Mutating a minibinder against a bacterial alcohol dehydrogenase

The binder covers a largely hydrophobic surface of a bacterial alcohol dehydrogenase: a strand near the start of the chain, another near its end, and neighboring helices. The binder has 72 residues and is built mainly from strands.

Target sequence: MVVDQHFVVSIPQNLALAGVAPLLCAGVTVWSPLRHFGVKAGDNVGVVGLGGLGHMAVKLASALGAKVTLFTTSPEKGADARRLGATRVVVSRDAAQMAACQTSLDFIIDCVVAPHDLAPYLATLKTTGRLVLVGIPDQPHQSPNVTPLVFRRLSISGSSIGSIKETQEMLDFCGEHNITADIELIAGEEIETAFARMLKGEVKYRFFIDMLATRW

Starting binder: SERRYAVVIKPEPTVDPDEVEFTVSRERENGEPRLVVVMRVDGEETRFSFRLANVLAVFFHRGMAIVFVREN

In silico complex, binder last:
């Protein structure tokens, strides 16, 4: 038998199940490093990307009392980011905007799963700042210039899905703050991924989104 | 109101999530309808059986199945 891990968590009564399901994957994935690395009220937190992981990181970091900067390649995402709790939106392709936030952040959670350059984001960290990777790209990232790591004692860390205890803590926090996933932002990603795998002829993955909506 | 739980089904953390297959079926056991989720990893199958009356929703995501149940 290969089932090595399954667990049961209780669901806050005020949360809709459709919004809870993504918390159990995307939510806990970003919750764990936010808590593990001690993000607290008043911290300046960067979130890179506004997909399934990133939108949860914005919501959860904001609810923890952080001042959230969203980095995005798409200026039109500013309204969504602010609605989710971001206090600043930075277009990452705009050199002036990136320069304006140099050495300003305590912590960055990088939610982009595609290969990308880490150096511009490392430049936005304060001395002793940390960048956490929560995505695994299909191709390696380019190695960053190590000078800022050495000169400013920066850290690059990885993190993966948290423990059962962390998952229950996240759910209890979300119940208290009335937080669920934004289904529209996630559903688009899931549909696109499923099509890509079907086109490649992959059969290892079956997708069954919401039985309540199909009227049991 | 009823208590609600999520049963999270996934393989060992070292297993590539793209190597995991899930199937779902309705079966009868002693005349009772059940929802059966099967996880297949590297040719090995594991079955999870739930009273259908207790199932609120089932979600699948890359290497993971989530079954929401009511407390009976």
């Amino acid at each position: 038998m290969v089932v090595d891990q399954h667990f049961v968590v209780s669901i806050p009564q005020n949360l809709a199940l459709a919004g809870v399901a993504p918390l159990l994957c995307a939510g806990v994935t970003v919750w764990s490093p936010l808590r593990h690395f001690g993000v607290k009220a008043g911290d300046n937190v960067g979130v890179v990307g506004l997909g399934g992981l990133g939108h949860m990181a914005v919501k959860l970091a904001s609810a923890l009392g952080a001042k959230v900067t969203l980095f995005t390649t798409s200026p039109e995402k500013g309204a969504d980011a602010r609605r989710l709790g971001a206090t600043r939106v930075v277009v990452s392709r705009d050199a002036a905007q990136m320069a304006a936030c140099q050495t300003s952040l305590d912590f960055i959670i990088d939610c982009v799963v595609a290969p990308h350059d880490l150096a511009p984001y490392l430049a936005t960290l304060k001395t002793t700042g940390r960048l956490v990777l929560v995505g695994i790209p299909d191709q390696p990232h380019q190695s960053p210039n190590v000078t800022p790591l050495v000169f400013r004692r920066l850290s690059i860390s990885g993190s993966s899905i948290g423990s059962i205890k962390e998952t229950q803590e996240m759910l209890d926090f979300c119940g208290e703050h009335n937080i669920t996933a934004d289904i529209e932002l996630i559903a688009g990603e899931e549909i696109e991924t499923a099509f890509a795998r079907m086109l490649k002829g992959e059969v290892k993955y079956r997708f069954f989104i919401d039985m309540l909506a199909t009227r049991w | 109101s009823e208590r609600r739980y999520a049963v999270v089904i996934k393989p060992e953390p070292t297993v590539d999530p793209d190597e995991v297959e899930f199937t779902v079926s309705r079966e009868r056991e002693n005349g009772e309808p059940r929802l059966v989720v099967v996880m297949r990893v590297d040719g090995e199958e594991t079955r999870f059986s739930f009273r259908l009356a207790n199932v609120l929703a089932v979600f699948f995501h890359r290497g993971m199945a989530i079954v929401f149940v009511r407390e009976n």

All structures and effects on binding here are computed, not measured. Each round mutates the running best, initially the starting binder, and is compared with it. Mutated residues always belong to the binder.

Round 1 puts phenylalanine in place of Val8 and tryptophan in place of Val20. The variant is predicted to bind far less avidly than the running best. Phe8 keeps its backbone hydrogen bonding to the target's Phe7 and reaches the target's Val9 and Leu24, but the binder shifts, losing its contacts with the target's Gln5 and His6. Position 20 makes no lasting contact either way. The ring may be wedging the paired strands apart.

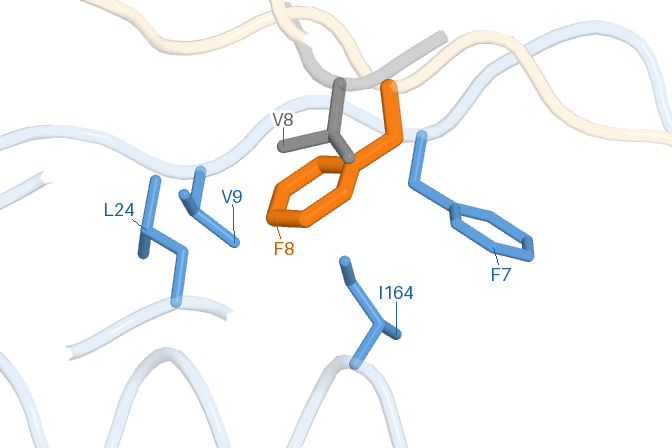
Phenylalanine in place of Val8 near the target's Phe7, Val9 and Leu24, with the old side chain gray, the new one orange and target residues blue. Dashes in these pictures mark polar contacts in a single prediction; the text counts only contacts that most of the models share.

Round 2 tries tyrosine in place of Val8 and leucine in place of Glu12. In silico, this looks like a downgrade. Tyr8 adds a hydrogen bond to the backbone of the target's Leu24, while Leu12 gives up contact with the target's Asp4. The binder again moves and releases the target's Gln5 and His6, suggesting that a ring here gains local contacts at its neighbors' expense.

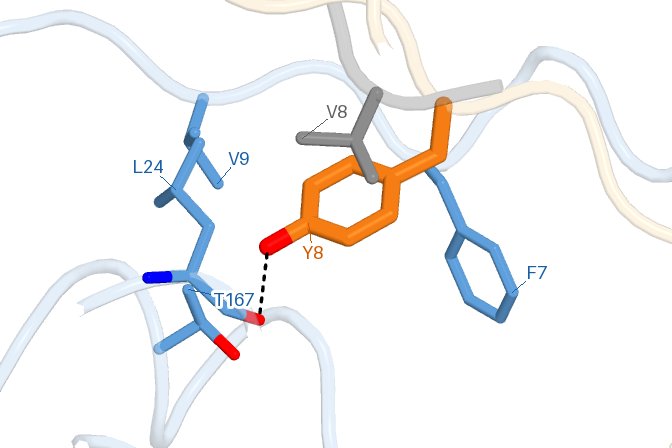
Tyrosine in place of Val8, with the target's Phe7, Val9 and Leu24.

In round 3, with valine in place of Tyr5 and methionine in place of Phe59, the interface is expected to weaken. Tyr5 spans the target's Val8 and Ser10; the shorter valine reaches only Val8. Met59 retains the target's Ala21 and adds its Ile191, but the binder settles differently and its Val58 and Ile66 each lose contact with a target residue. Either lost ring could be responsible.

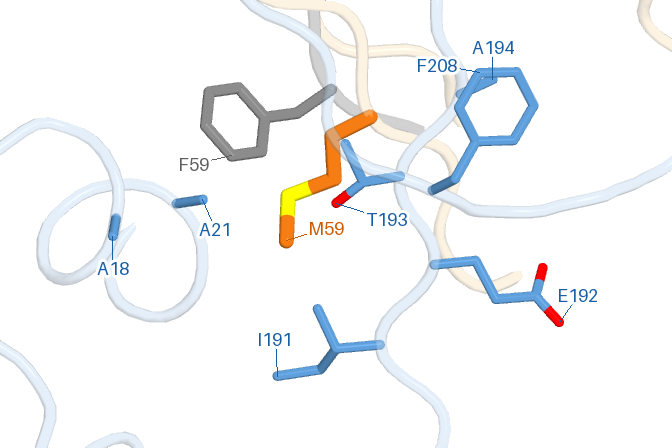
Methionine in place of Phe59, with the target's Ala21, Ile191 and Phe208.

Round 4 has alanine in place of Lys10. The modelled variant engages the target about as strongly as the running best. Although the binder shifts and the side chain no longer rests on the target's Gln5, the backbone hydrogen bonding to that residue survives. The backbone seems to be what matters here.

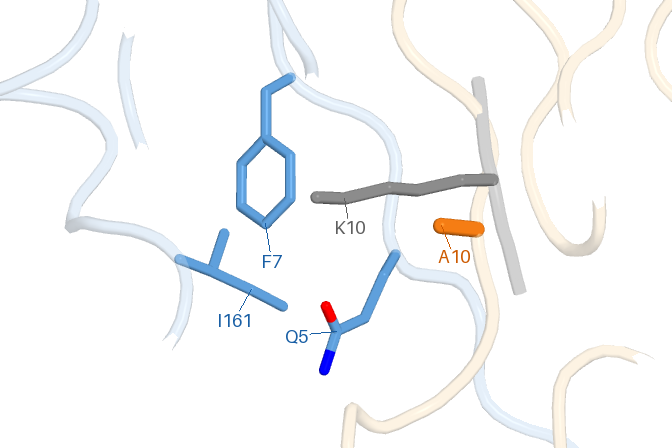
Alanine in place of Lys10, with the target's Gln5, Phe7 and Ile161.

Round 5 combines serine in place of Arg4 with phenylalanine in place of Thr46. The change is predicted to hurt badly. Arg4 lies against the target's Ile11 and Leu17 and hydrogen bonds to the backbone of its Pro12, Gln13 and Leu15. Serine keeps only the strand pairing with Ile11. Phe46 meets the target's Val3 and Asp4, where threonine made only glancing contact, but the lost arginine network probably outweighs that.

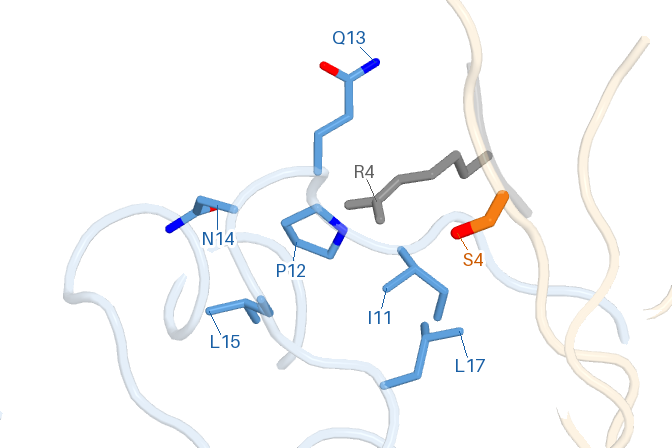
Serine in place of Arg4, with the target's Ile11, Pro12, Gln13, Leu15 and Leu17.

Round 6 puts leucine in place of Val58, and the binder's hold is expected to tighten. Valine touches the target's Met211, whereas leucine reaches its Met198 and Ile209 and forms backbone hydrogen bonding with Ile209. The longer side chain plausibly fills this hydrophobic patch while letting the strands pair. Leu58 is carried forward in the new running best.

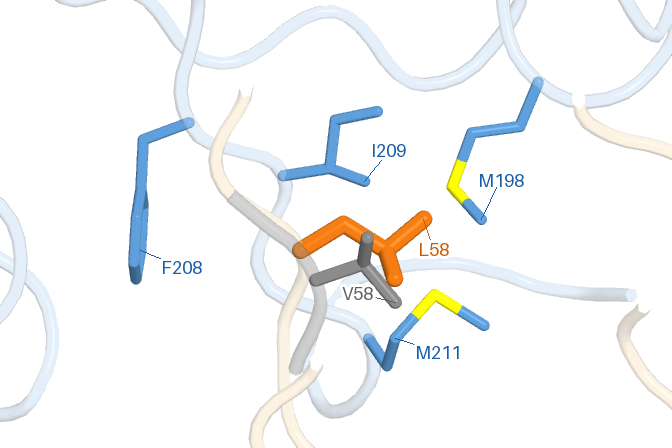
Leucine in place of Val58, with the target's Met198, Ile209 and Met211.

Round 7 brings phenylalanine in place of Arg4 and valine in place of Pro11. This variant is predicted to bind far less avidly. Like serine, phenylalanine preserves only the backbone pairing with the target's Ile11, while Val11 loses proline's faint contact with the target's Val3 to Gln5. Bulk apparently cannot replace arginine's ability to donate hydrogen bonds to a loop's carbonyls.

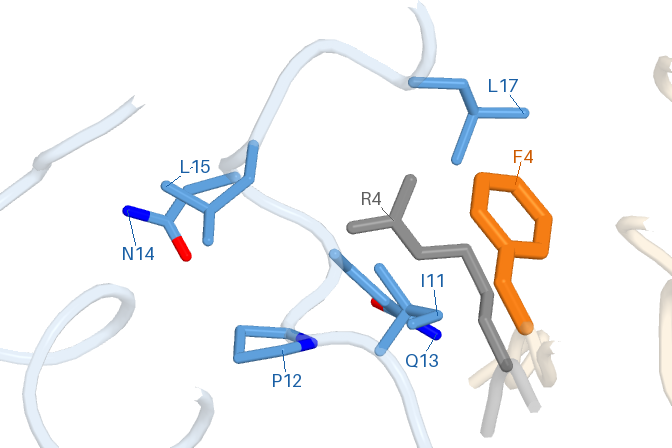
Phenylalanine in place of Arg4, with the target's Ile11, Pro12, Gln13, Leu15 and Leu17.

Round 8 tests histidine in place of Phe50, which computationally looks like a wash. Neither ring makes steady contact with the target, so there is probably little to gain or lose. The running best stays unchanged, as it does after any tie.

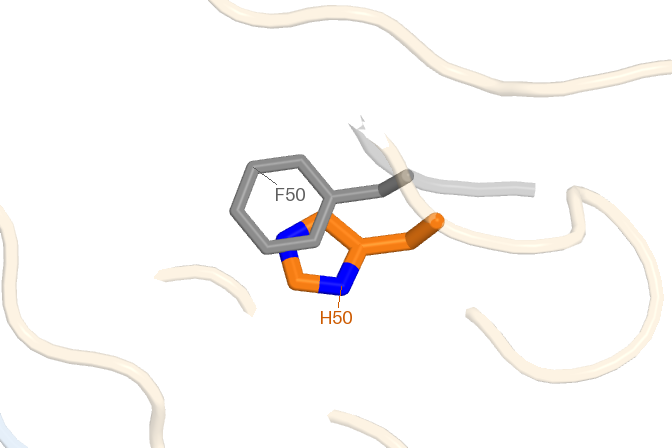
Histidine in place of Phe50, with no target residue near enough to draw.

In round 9, with tryptophan in place of Tyr5 and arginine in place of Phe48, the interface is predicted to become weaker. Trp5 adds the target's Val9 to the contacts tyrosine made, but Arg48 only grazes the target's His6, against which phenylalanine sat. The binder also repositions, taking its Arg26 and Leu52 off the target's Trp216. These losses may outweigh the larger ring's gain.

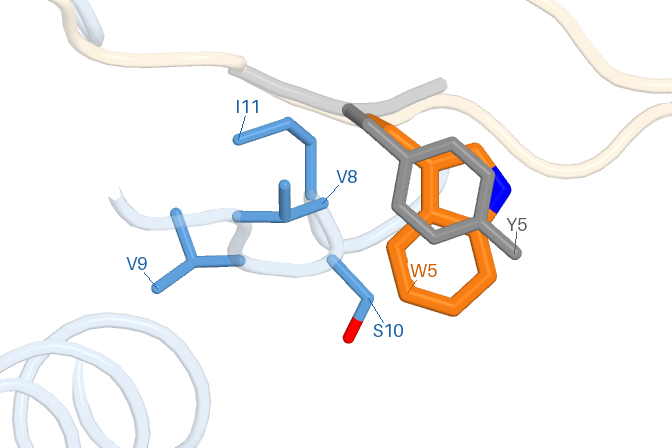
Tryptophan in place of Tyr5, with the target's Val8, Val9 and Ser10.

Round 10 has phenylalanine in place of Leu35. In the model, it engages the target about as strongly as the running best. The ring keeps leucine's contact with the target's Trp216 and adds its Met211, with no evident benefit.

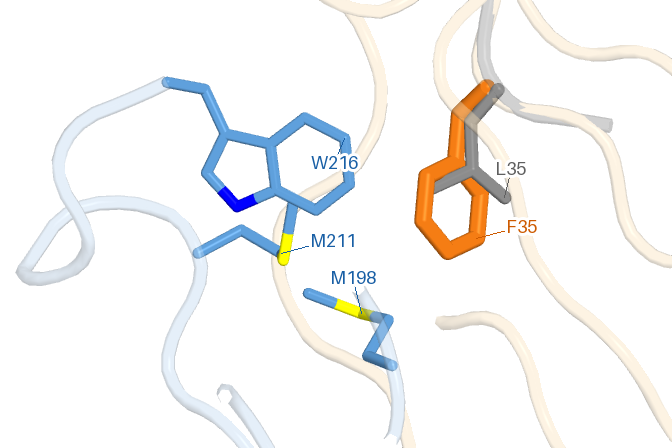
Phenylalanine in place of Leu35, with the target's Met198, Met211 and Trp216.

Round 11 uses valine in place of Leu35, a change predicted to do essentially nothing. Valine merely brushes the target's Trp216 and Met198. Since larger and smaller hydrophobic residues fare alike, close packing here seems to contribute little.

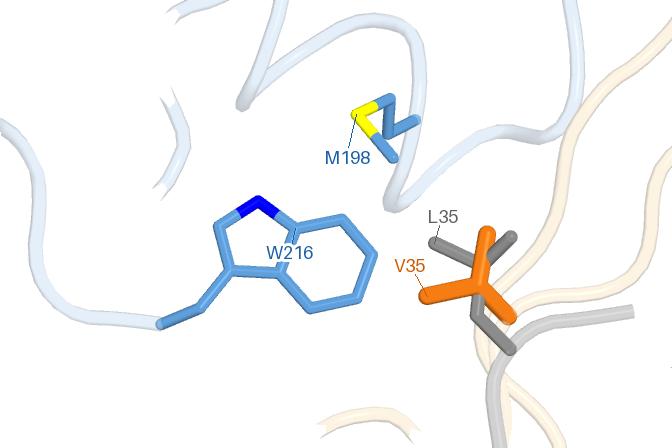
Valine in place of Leu35, with the target's Met198 and Trp216.

Round 12 pairs tyrosine in place of Leu56 with isoleucine in place of Leu58. The hold is expected to loosen sharply. Tyr56 still meets the target's Leu17 but loses backbone pairing with its Met211. Ile58 loses the target's Met198 and Ile209, including the backbone bonding, and only skims its Phe195. The strand pairing appears to come undone, though neither mutation can be singled out.

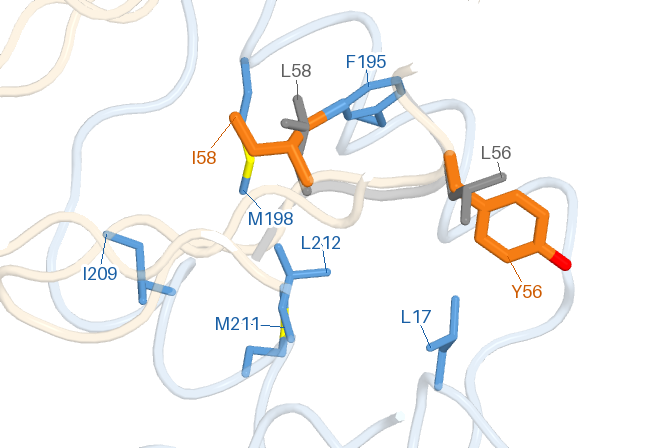
Tyrosine in place of Leu56 and isoleucine in place of Leu58, with the target's Leu17, Met198, Ile209 and Met211.

Round 13 introduces aspartate in place of Glu12 and arginine in place of Thr46. The variant is predicted to bind about as well as the running best. Asp12 trades packing against the target's Val3 for backbone hydrogen bonding, and Arg46 turns a faint contact with the target's Asp4 into a salt bridge. Such polar gains may barely repay the cost of displacing water.

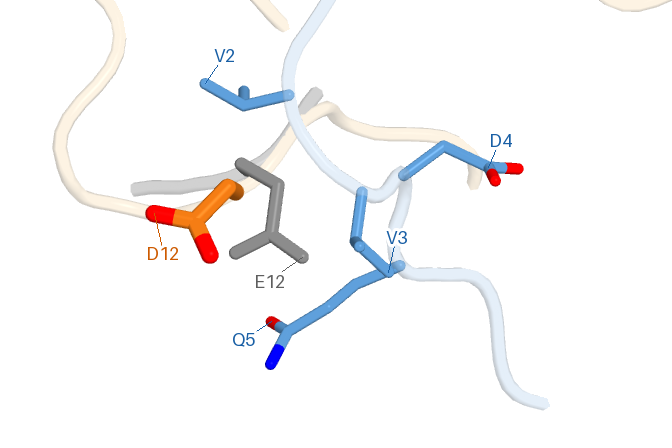
Aspartate in place of Glu12, with the target's Val2, Val3, Asp4 and Gln5.

Round 14 tries isoleucine in place of Val7 and tryptophan in place of Val8. In silico, this looks like a large downgrade. Ile7 leaves the target's Val8 for its Met1 and Val3, while Trp8 retains the target's Phe7 and adds its Val9, Leu24 and Ile164. These contacts do not explain the drop, although it fits the other aromatic variants at position 8.

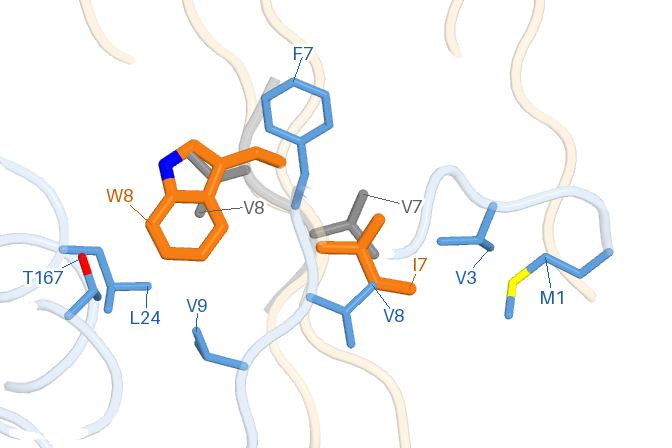
Tryptophan in place of Val8 and isoleucine in place of Val7, with the target's Met1, Val3, Phe7, Val9 and Leu24.

In round 15, with tyrosine in place of Pro11 and tryptophan in place of Phe68, the interface is predicted to become much weaker. Pro11 is only lightly engaged, whereas Phe68 nestles among the target's Ile11, Leu17, Val20, Ala21 and Leu24. Tryptophan may overfill that pocket, but the variant cannot be placed reliably on the target, so this remains a guess.

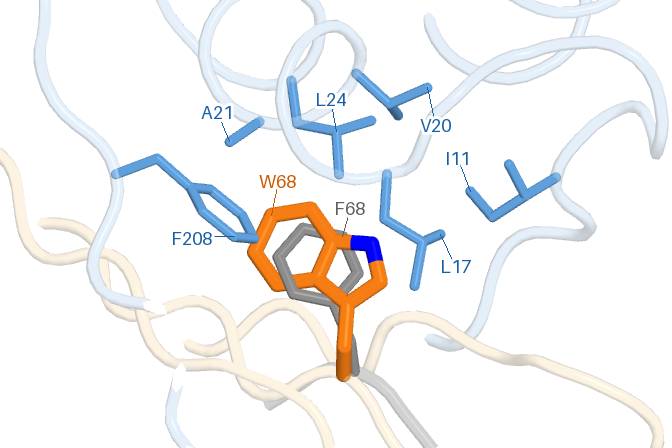
Tryptophan in place of Phe68, with the target's Ile11, Leu17, Val20, Ala21 and Leu24.

Round 16 puts proline in place of Arg62 and valine in place of Ile66. The modelled variant engages the target more strongly than the running best. Arg62 has no steady partner at this stage, and proline just grazes the target's Lys204. Val66 keeps the target's Leu24, while the binder's Phe59 gains the target's Cys25 and its Met64 gains Leu24. A stiffer loop or a smaller side chain might seat these strands closer to the helix. Both mutations are carried forward.

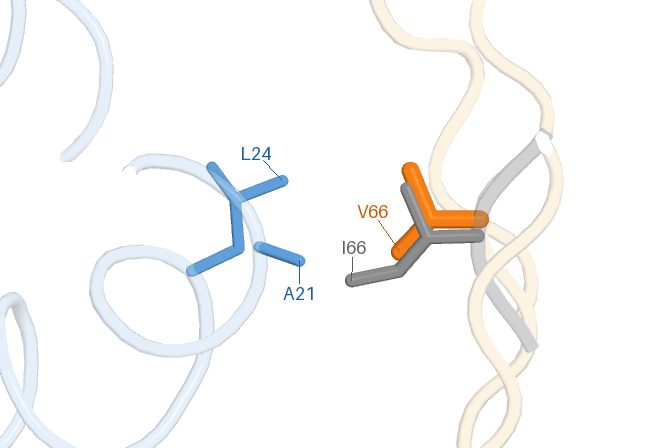
Valine in place of Ile66, with the target's Ala21 and Leu24.

Round 17 combines proline in place of Glu2 with glutamate in place of His61. The change is predicted to make little difference. Pro2 converts a faint contact with the target's Gln13 into a backbone hydrogen bond, and Glu61 replaces a hydrogen bond to the target's Arg206 with a salt bridge. The binder's Phe59 and Phe60 lose the target's Cys25 and Val203, respectively, perhaps cancelling those gains.

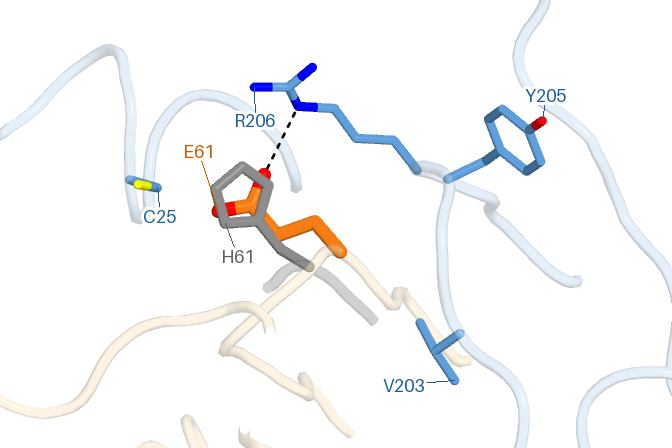
Glutamate in place of His61, with the target's Cys25, Val203 and Arg206.

Round 18 has phenylalanine in place of Val41 and leucine in place of Phe59. The hold is expected to loosen greatly. Position 41 loses a marginal contact with the target's Val3. Leu59 keeps the target's Ala21 but exchanges its Cys25 and Phe208 for Phe207, and the binder's Phe60, Met64 and Phe68 also shed contacts. The ring at position 59 may organize the surrounding packing.

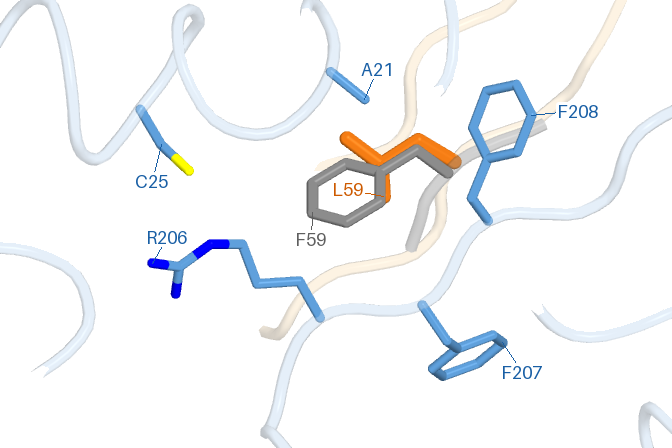
Leucine in place of Phe59, with the target's Ala21, Cys25, Phe207 and Phe208.

The best design overall comes from round 16 and carries Leu58, Pro62 and Val66. It is predicted to bind better than the starting binder, with a confidently modelled interface.

Final binder: SERRYAVVIKPEPTVDPDEVEFTVSRERENGEPRLVVVMRVDGEETRFSFRLANVLALFFHPGMAVVFVREN

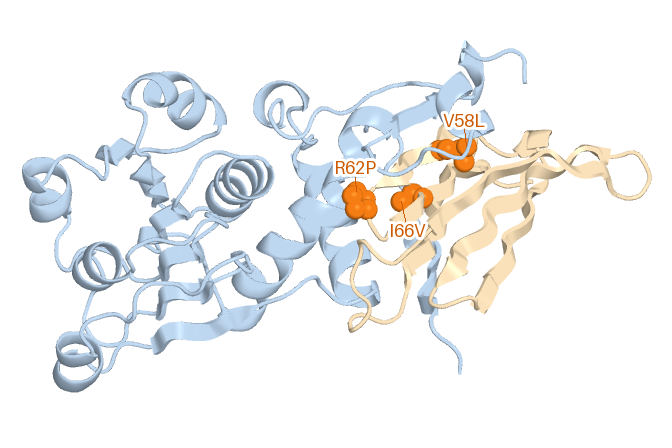
The final complex, with the target pale blue, the binder pale orange and side chains that differ from the start as orange spheres.

For this target, the predictions favor a binder that pairs its backbone with both exposed strands, around the target's Gln5 to Ile11 and Phe207 to Met211. On the binder, they favor arginine at position 4 to hydrogen bond with the target's loop, a compact valine at 8, and leucine at 56 and 58. They also favor tyrosine at 5, phenylalanine at 48, phenylalanine at 59 and 68 against the target's helix, and proline at 62 together with valine at 66. Only Leu58 shows its benefit in isolation; the other preferences rest on paired mutations.

Binder positions 10, 35 and 50 tolerate the replacements tried, and variants with added salt bridges bring no predicted gain. The predictions argue against aromatic residues at position 8, removing Arg4 or Phe59, and any extra contact that comes at the cost of strand pairing.